# Fitting a nanobody to a bacterial IPExxxVDY family protein

How does a binder grip a surface where greasy and charged side chains lie side by side? This site on a bacterial IPExxxVDY family protein mixes a loop tryptophan and several phenylalanines with glutamates and an arginine. Covering the rings can be rewarding, but any charge stripped of water along the way needs a new partner.

The structures and binding effects here come from a model, so experiments might tell another story.

The target sequence is: MFFNRIKTKSSQRFLTTVLNSRNKEFNSDKIQSVGIIFDYNNFQDYDFFKLMFTDLGLNINRLRFIAMIDSEKDQPNSWDAFYSKENFDWLGHCKNVEVNEFVNFPFDLLLSYYKPNSYELNIVTAMSKANFKVGLSAEDKRLHDLILEIEPKDTSTFKTELIKYLKTLNKI

The starting nanobody, 116 residues long, is: EVQLVESGGGLVQAGGSLGLSCSASGLTFSRNRFGWYRQAPGKQREFVARITAEGRTNYADTVKGRFTISRDNAKNTVYLQMNSLKPEDTAVYYCSSKSIFSPQYWGQGTLVTVSS

Computed backbone of the complex, before any changes:
């Protein structure tokens, strides 16, 4: 209990430090690369996003996913990238190589396609060098540039609203 | 060009042991996950073992306790130590790799035959 309180304070300090250090860069007015973060137990429909962005003209090779799972023992038998709470140290730093590669890639668009206020989901959003960040939760508004408060299962509404805003912002 | 080259396959008697190697080139070894898969004649390719870039391992239930996957980043090599071999382990064994920004790569395979 005492150690959990110290760990929680350290991880929240790290999150705040990362958010305060964000260098927002514009590489292009149009979206040409997309990163997507899932909470795997709550959403697993990779094909919806592959189809949506392909229909918008995105090269499928410019779309990347990373998903949080509950434990390393629950790792799905697919070659998609996964991480878990076990990949974080006492200071809240992630030791997962694929997370590090994902967050250091300067995506034009990041979709934080999750609702839970989880440190492990939020810190990956915060560390991402993506130019434009879209999320589903307003619980920490520092995380995103645009918030669409839509349930993950409602992919139809999400698609409609996302496309509307991206067109309005001249990003597609 | 990415290449995965398996070696160490052969004929072994049931109860014996065999070590497989997979030499990787044309990729950043330390950023890749690696796995072993196997395919017996007339059957679908099946998962055997996987090792993450950080060295964490996962095994199929049919091989747990008998097989050990390992990696040596200095030699760009992945290993599969197979102990207590059974005739049912007879298959072509394939090395595979992937990272978050790469396609999945496959080796050409090495044949393991376990005789009674």
């Amino acid at each position: 209990m005492f150690f959990n309180r110290i760990k929680t304070k350290s991880s929240q300090r790290f999150l705040t430090t990362v958010l305060n250090s964000r260098n927002k860069e514009f590489n292009s007015d149009k979206i040409q690369s997309v990163g997507i973060i899932f909470d795997y137990n709550n959403f697993q429909d990779y094909d919806f996003f592959k189809l949506m962005f392909t229909d918008l003209g995105l090269n499928i090779n410019r779309l990347r996913f990373i998903a949080m799972i509950d434990s390393e023992k629950d790792q799905p038998n697919s070659w998609d990238a996964f991480y878990s709470k076990e990949n974080f140290d006492w200071l809240g730093h992630c030791k997962n190589v694929e997370v590090n590669e994902f967050v250091n890639f300067p995506f034009d668009l990041l979709l934080s396609y999750y609702k839970p206020n989880s440190y492990e989901l939020n810190i990956v959003t915060a560390m991402s060098k993506a130019n434009f960040k879209v999320g589903l939760s307003a619980e920490d508004k520092r995380l995103h540039d645009l918030i669409l408060e839509i349930e993950p299962k409602d992919t139809s509404t999400f698609k409609t609203e996302l496309i509307k805003y991206l067109k309005t912002l001249n990003k597609i | 060009e990415v290449q995965l080259v398996e070696s160490g396959g052969g004929l072994v008697q049931a109860g014996g042991s065999l070590g497989l190697s997979c030499s990787a080139s044309g990729l950043t070894f330390s950023r890749n996950r690696f796995g072993w898969y196997r395919q017996a004649p007339g059957k679908q390719r099946e998962f055997v073992a996987r090792i993450t870039a950080e060295g964490r391992t996962n095994y199929a239930d049919t091989v747990k306790g008998r097989f050990t996957i390992s990696r040596d980043n200095a030699k760009n090599t992945v290993y599969l130590q197979m102990n207590s071999l059974k005739p049912e382990d007879t298959a072509v064994y394939y090395c595979s790799s992937k990272s978050i920004f790469s396609p999945q790569y496959w080796g050409q395979g090495t044949l393991v035959t376990v005789s009674s």

Numbering runs sequentially along each chain and follows no antibody scheme. At the start, binder residues from CDR1, CDR3 and the framework surround the target's Trp79, while CDR3 also reaches its phenylalanines and CDR2 meets its Glu72, Asn96 and Val97. Each mutant makes one swap in the best design so far and is compared with it.

## Phe101 to Trp

The binder's Phe101, in CDR3, rests against the target's Arg64, Glu101, Phe102, Phe105 and Phe107, and its backbone hydrogen-bonds to Arg64. What does tryptophan's larger ring do here?

Predicted affinity falls. Trp101 keeps most of those contacts and adds a hydrogen bond to the target's Glu101, but loses Phe102, while the binder's Ile100 loses the target's Ala81. The extra bulk probably disturbs the fit.

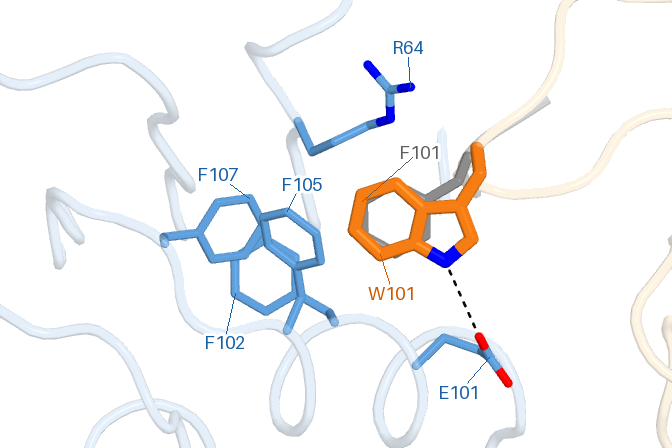
Phe101 to Trp near the target's Arg64, Glu101, Phe102, Phe105 and Phe107, with the old side chain gray, the new one orange and target residues blue. Each close-up shows one of several predicted models, with close polar atoms joined by dashes; only those that persist from model to model count as bonds in the text.

## Phe101 to Tyr

Tyrosine adds just a hydroxyl to the ring that lies among the target's phenylalanines. How much can that matter?

Predicted affinity falls sharply, and the model finds no reliable binding arrangement. With no contacts to inspect, we can only suspect that the hydroxyl lacks room or a polar partner.

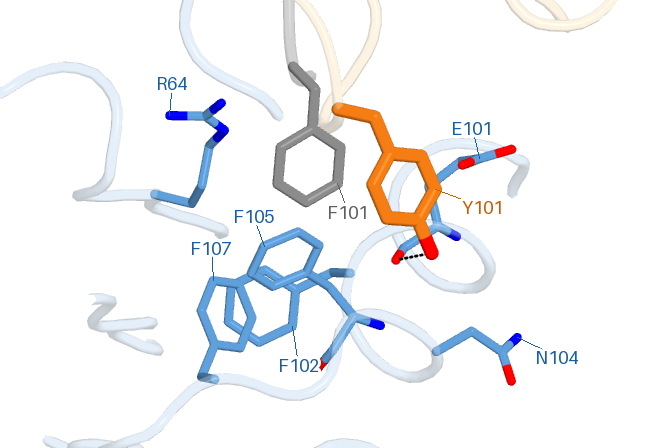
Phe101 to Tyr beside the target's Arg64, Phe102, Phe105 and Phe107.

## Lys98 to Leu

The binder's Lys98, also in CDR3, lies against the target's Trp79. Would a purely hydrophobic leucine suit that ring?

Predicted affinity decreases greatly, and the mutant cannot be placed with confidence. Lysine offers a long carbon chain and a positive tip that an electron-rich ring can attract, so leucine may lack the reach or the charge.

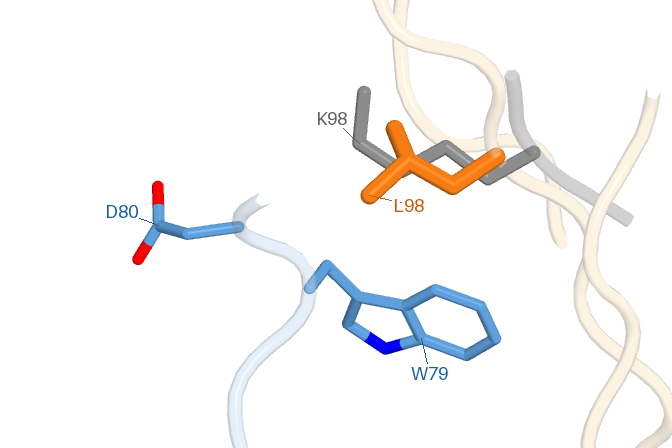
Lys98 to Leu near the target's Trp79 and Asp80.

## Lys98 to Asp

What if the lysine touching the target's Trp79 becomes aspartate, which is polar but oppositely charged?

The result is a steep fall in predicted affinity, with no dependable model of the complex. Like leucine, aspartate is shorter than lysine and has no positive charge, so these mutants cannot tell us which property matters.

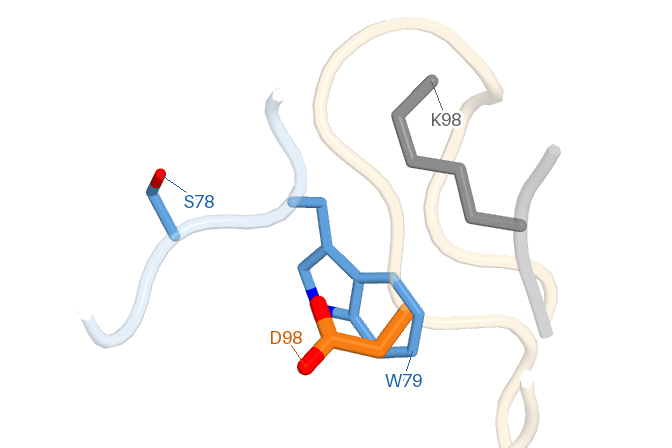
Lys98 to Asp, laid onto the earlier design's pose, with the target's Ser78 and Trp79.

## Arg56 to Ser

In CDR2, the binder's Arg56 touches the target's Glu72 and forms a salt bridge with it. What happens with a small, neutral serine?

Predicted affinity rises, and Ser56 is carried forward. It hydrogen-bonds to Glu72. The binder's Arg50 now touches the target's Ser78, and its Asn58 meets Gln75 and bonds to that residue's backbone, although its Glu54 stops packing against Val97. Removing a bulky side chain may let CDR2 settle closer to the target's loop, which could outweigh a salt bridge.

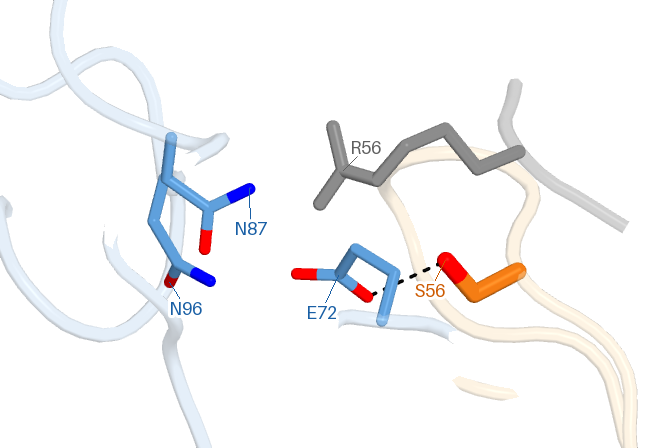
Arg56 to Ser with the target's Glu72, Asn87 and Asn96.

## Gln104 to Trp

The binder's Gln104, in CDR3, is another neighbor of the target's Trp79. Could a second tryptophan pair with that ring?

Predicted affinity drops a long way, and the binder's position becomes uncertain. Several side chains already surround Trp79, so there may be no space for a double ring.

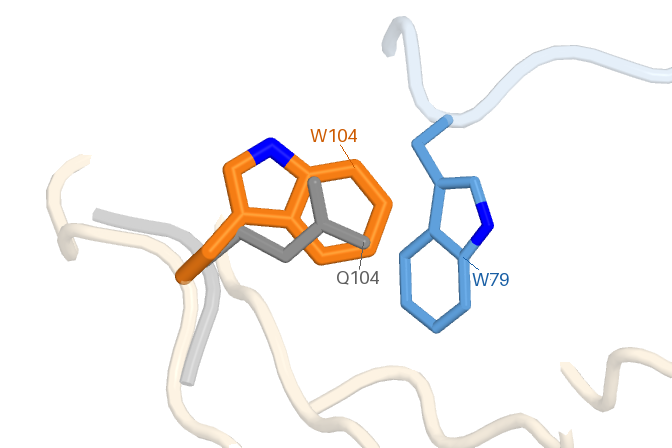
Gln104 to Trp next to the target's Trp79.

## Arg50 to Lys

The binder's Arg50, in CDR2, touches the target's Ser78 and Trp79 and hydrogen-bonds to the backbone of Pro76 and Ser78. Can lysine do that job?

Predicted affinity is essentially unchanged, and arginine stays. Lys50 keeps both backbone bonds and the Trp79 contact, and adds a bond to Gln75. Elsewhere, the binder's Asn58 gains hydrogen bonds while its Arg31 and Arg33 each lose a contact. Either long, positive side chain seems able to serve this loop.

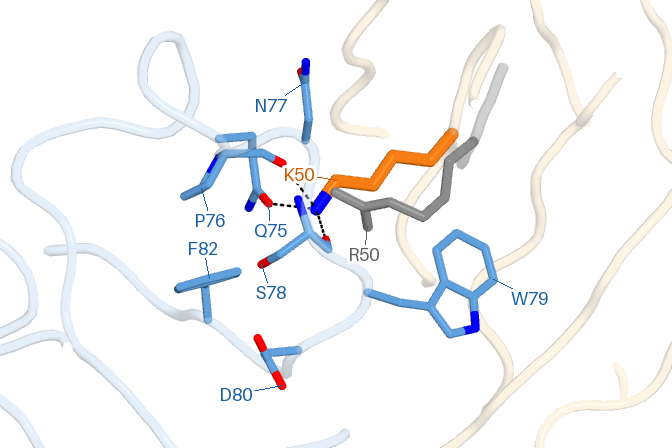
Arg50 to Lys along the target's loop from Gln75 to Asp80.

## Arg50 to Val

Valine puts a short, branched hydrocarbon where arginine meets the target's loop backbone and Trp79. Is that a fair trade?

Predicted affinity decreases sharply. Val50 makes no lasting contact with the target, and the binder's Arg33 loses its bond to the backbone of the target's Asp80. Valine has no side-chain hydrogen-bond donor and is probably too short to reach the ring.

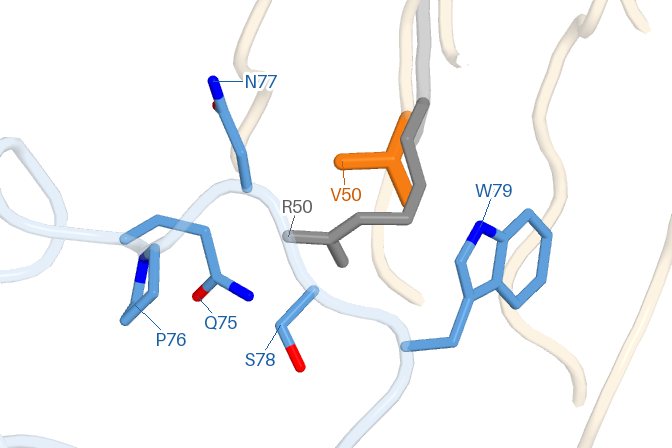
Arg50 to Val with the target's Pro76, Ser78 and Trp79.

## Ser96 to His

The binder's small Ser96, at the base of CDR3, touches the target's Trp79. What would a histidine ring bring?

It brings a large decrease in predicted affinity and no trustworthy pose. Crowding around Trp79 is a plausible cause, though no contacts are available to confirm it.

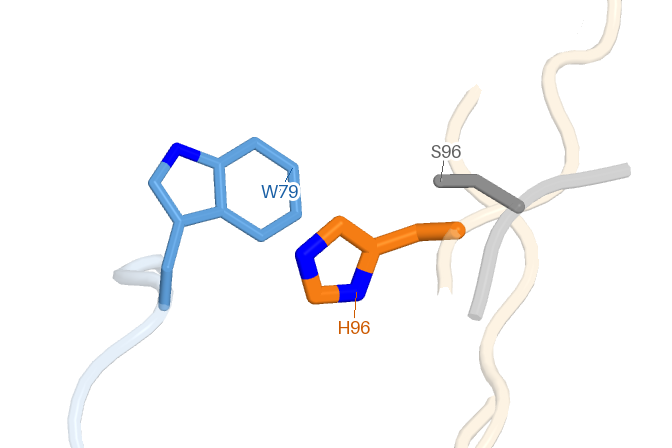
Ser96 to His beside the target's Trp79.

## Arg50 to Thr

Threonine resembles valine in shape but carries a hydroxyl. Can it replace arginine's bonds to the backbone of the target's Pro76 and Ser78?

Predicted affinity falls, though less than with valine. Thr50 only grazes Trp79, and the binder's Asn58 no longer packs against the target's Gln75. A hydrogen-bond donor apparently needs enough length to reach this loop.

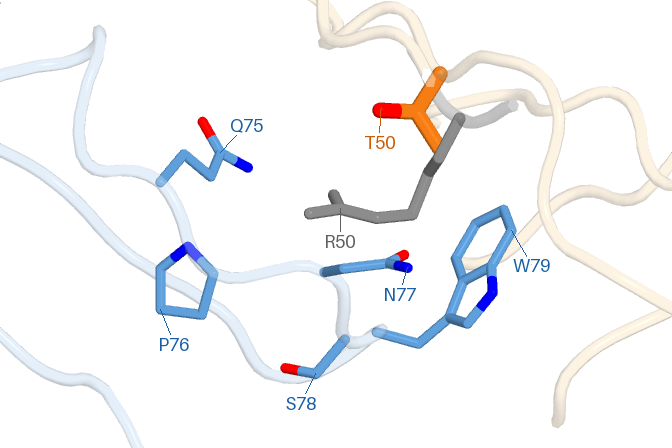
Arg50 to Thr with the target's Gln75, Pro76, Ser78 and Trp79.

## Phe101 to Glu

The binder's Phe101 touches the target's positive Arg64 as well as its phenylalanines. Could a glutamate take advantage of that charge?

Predicted affinity falls heavily, and no convincing complex emerges. The swap removes a ring and would put a negative charge near hydrophobic side chains and the target's own Glu101. Together with tryptophan and tyrosine, it suggests a spot selective for both shape and nonpolar character.

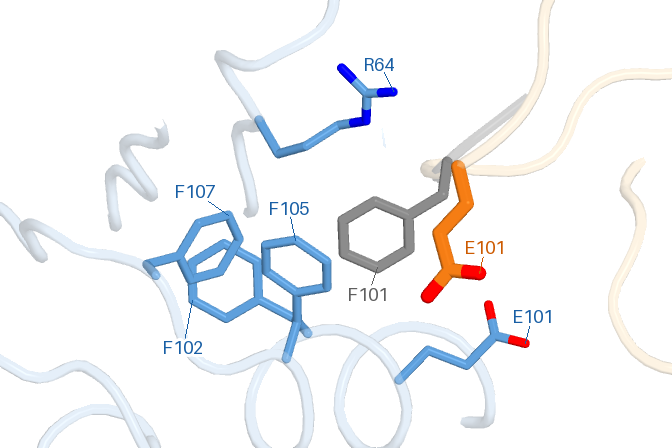
Phe101 to Glu, laid onto the earlier design's pose, with the target's Arg64, Glu101, Phe102, Phe105 and Phe107.

## Ile100 to Leu

The binder's Ile100, in CDR3, lies against the target's Ala81, Glu98 and Phe102, with backbone hydrogen bonds to Arg64 and Glu98. Leucine has the same atoms but branches farther out, so will anything change?

Predicted affinity increases, and Leu100 joins Ser56 in the best design so far. It keeps the Arg64 bond and the Phe102 contact, and packs against the target's Arg64 and Glu101 in place of Ala81 and Glu98. The binder's Arg31, Ser96 and Phe101 each lose a contact. Leucine's shape may simply fit better, but the contacts alone do not explain the gain.

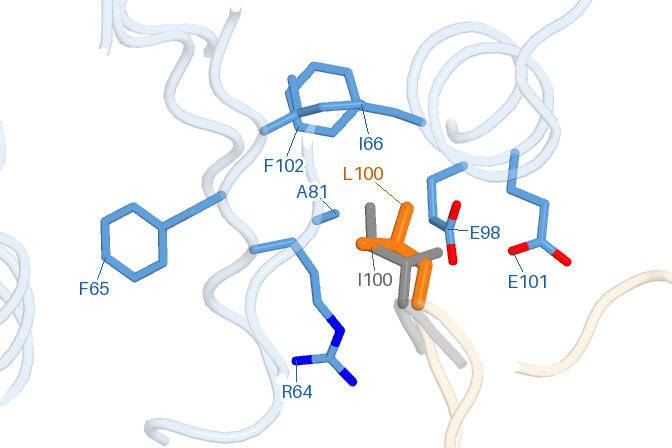
Ile100 to Leu among the target's Arg64, Ala81, Glu98, Glu101 and Phe102.

## Arg33 to Lys

In CDR1, the binder's Arg33 hydrogen-bonds to the backbone of the target's Trp79 and Asp80, touches Trp79 and Glu98, and forms a salt bridge with Glu98. Does it matter which positive side chain sits here?

Predicted affinity rises markedly, so Lys33 is kept. It makes all the same contacts, and the binder's Ser96 regains its touch on Trp79. That hardly accounts for so large a change. Perhaps lysine's compact tip fits between these partners with less strain.

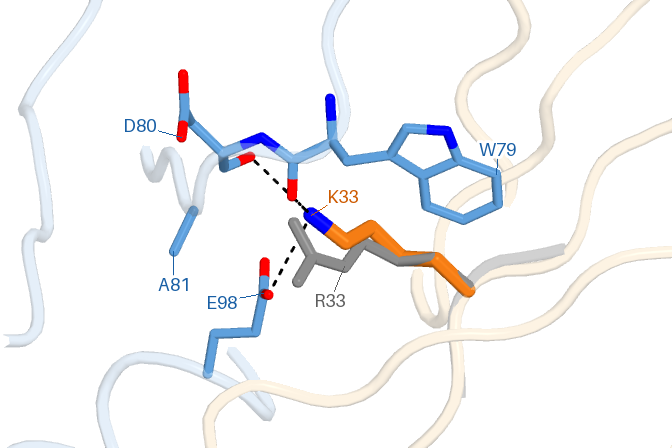
Arg33 to Lys with the target's Trp79, Asp80, Ala81 and Glu98.

## Tyr59 to Leu

The binder's Tyr59, in CDR2, has no persistent contact with the target. What follows from making it leucine?

Predicted affinity holds about level, and tyrosine stays. Leu59 does not engage the target either, which probably explains the indifference.

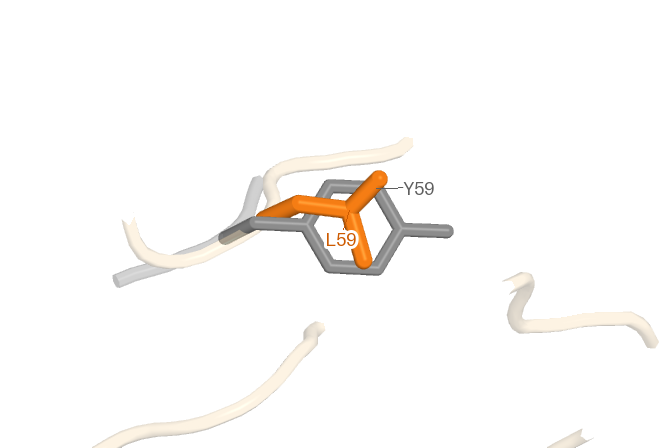
Tyr59 to Leu, with no target residue close enough to be drawn.

## Arg50 to Ser

By now the binder's Arg50 hydrogen-bonds to the target's Asn77 and the backbone of Ser78, and touches Ser78 and Trp79. How does the arginine-to-serine swap fare at this position?

There is a large fall in predicted affinity. Ser50 makes no stable contact, the binder's Lys33 stops packing against the target's Glu98, and its Thr52 loses Gln75. As with valine and threonine, short reach is the likely problem, though the contacts do not settle why threonine costs less.

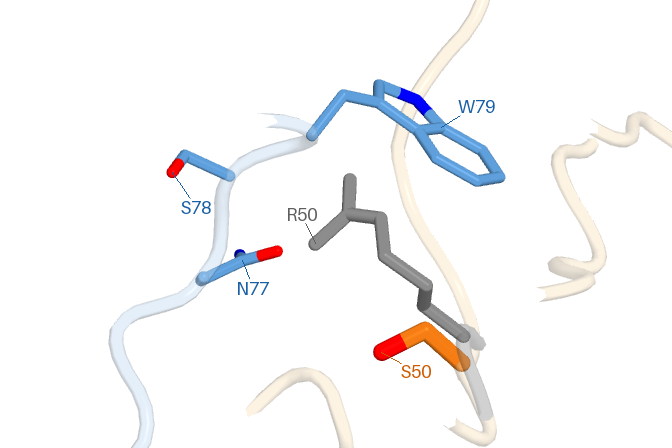
Arg50 to Ser with the target's Asn77, Ser78 and Trp79.

## Ser96 to Glu

What if the binder's Ser96, again touching the target's Trp79, becomes a longer, negative glutamate?

Predicted affinity decreases. Glu96 still touches Trp79, but the binder's Gln104 no longer does. As with histidine, a larger side chain seems to compete for limited room around the ring.

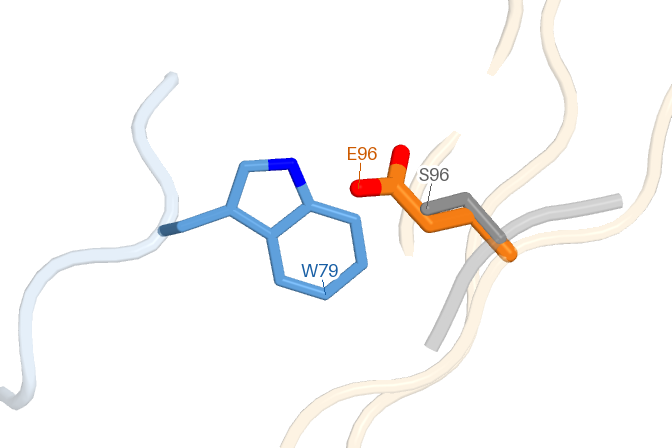
Ser96 to Glu beside the target's Trp79.

## What the target wants from a binder

The best design overall carries Arg56 to Ser, Ile100 to Leu and Arg33 to Lys. Its predicted affinity is far above the starting design's, and its interface is modelled with confidence.

Its sequence is: EVQLVESGGGLVQAGGSLGLSCSASGLTFSRNKFGWYRQAPGKQREFVARITAEGSTNYADTVKGRFTISRDNAKNTVYLQMNSLKPEDTAVYYCSSKSLFSPQYWGQGTLVTVSS

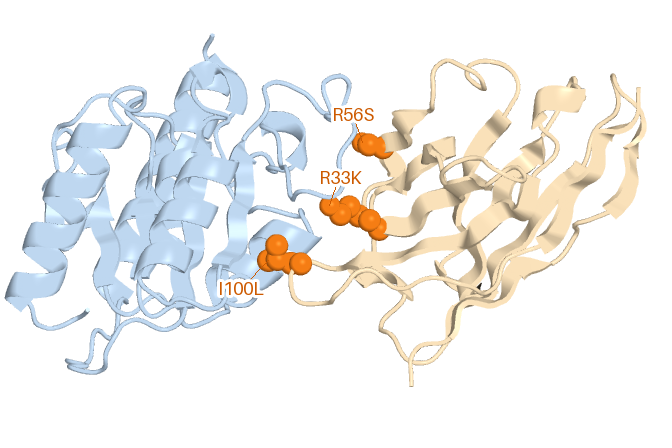
The whole final complex, with the target pale blue, the binder pale orange and the side chains that differ from the start as orange spheres.

The predictions favor a close fit around the target's Trp79, which the binder's Lys33, Tyr37, Arg50, Ser96, Lys98 and Gln104 all touch. They favor long, positive side chains at three binder positions: lysine at 33, where it also pairs with the target's Glu98, arginine or lysine at 50 to bond with the loop backbone, and lysine at 98.

At the target's phenylalanine patch, they favor leucine at binder position 100 and phenylalanine at 101. Near the target's Glu72, a small hydrogen-bonding serine is preferred to arginine at binder position 56.

By these predictions, the binder should avoid short side chains at 50 and 98, added bulk at 96 and 104, and a larger or more polar residue at 101.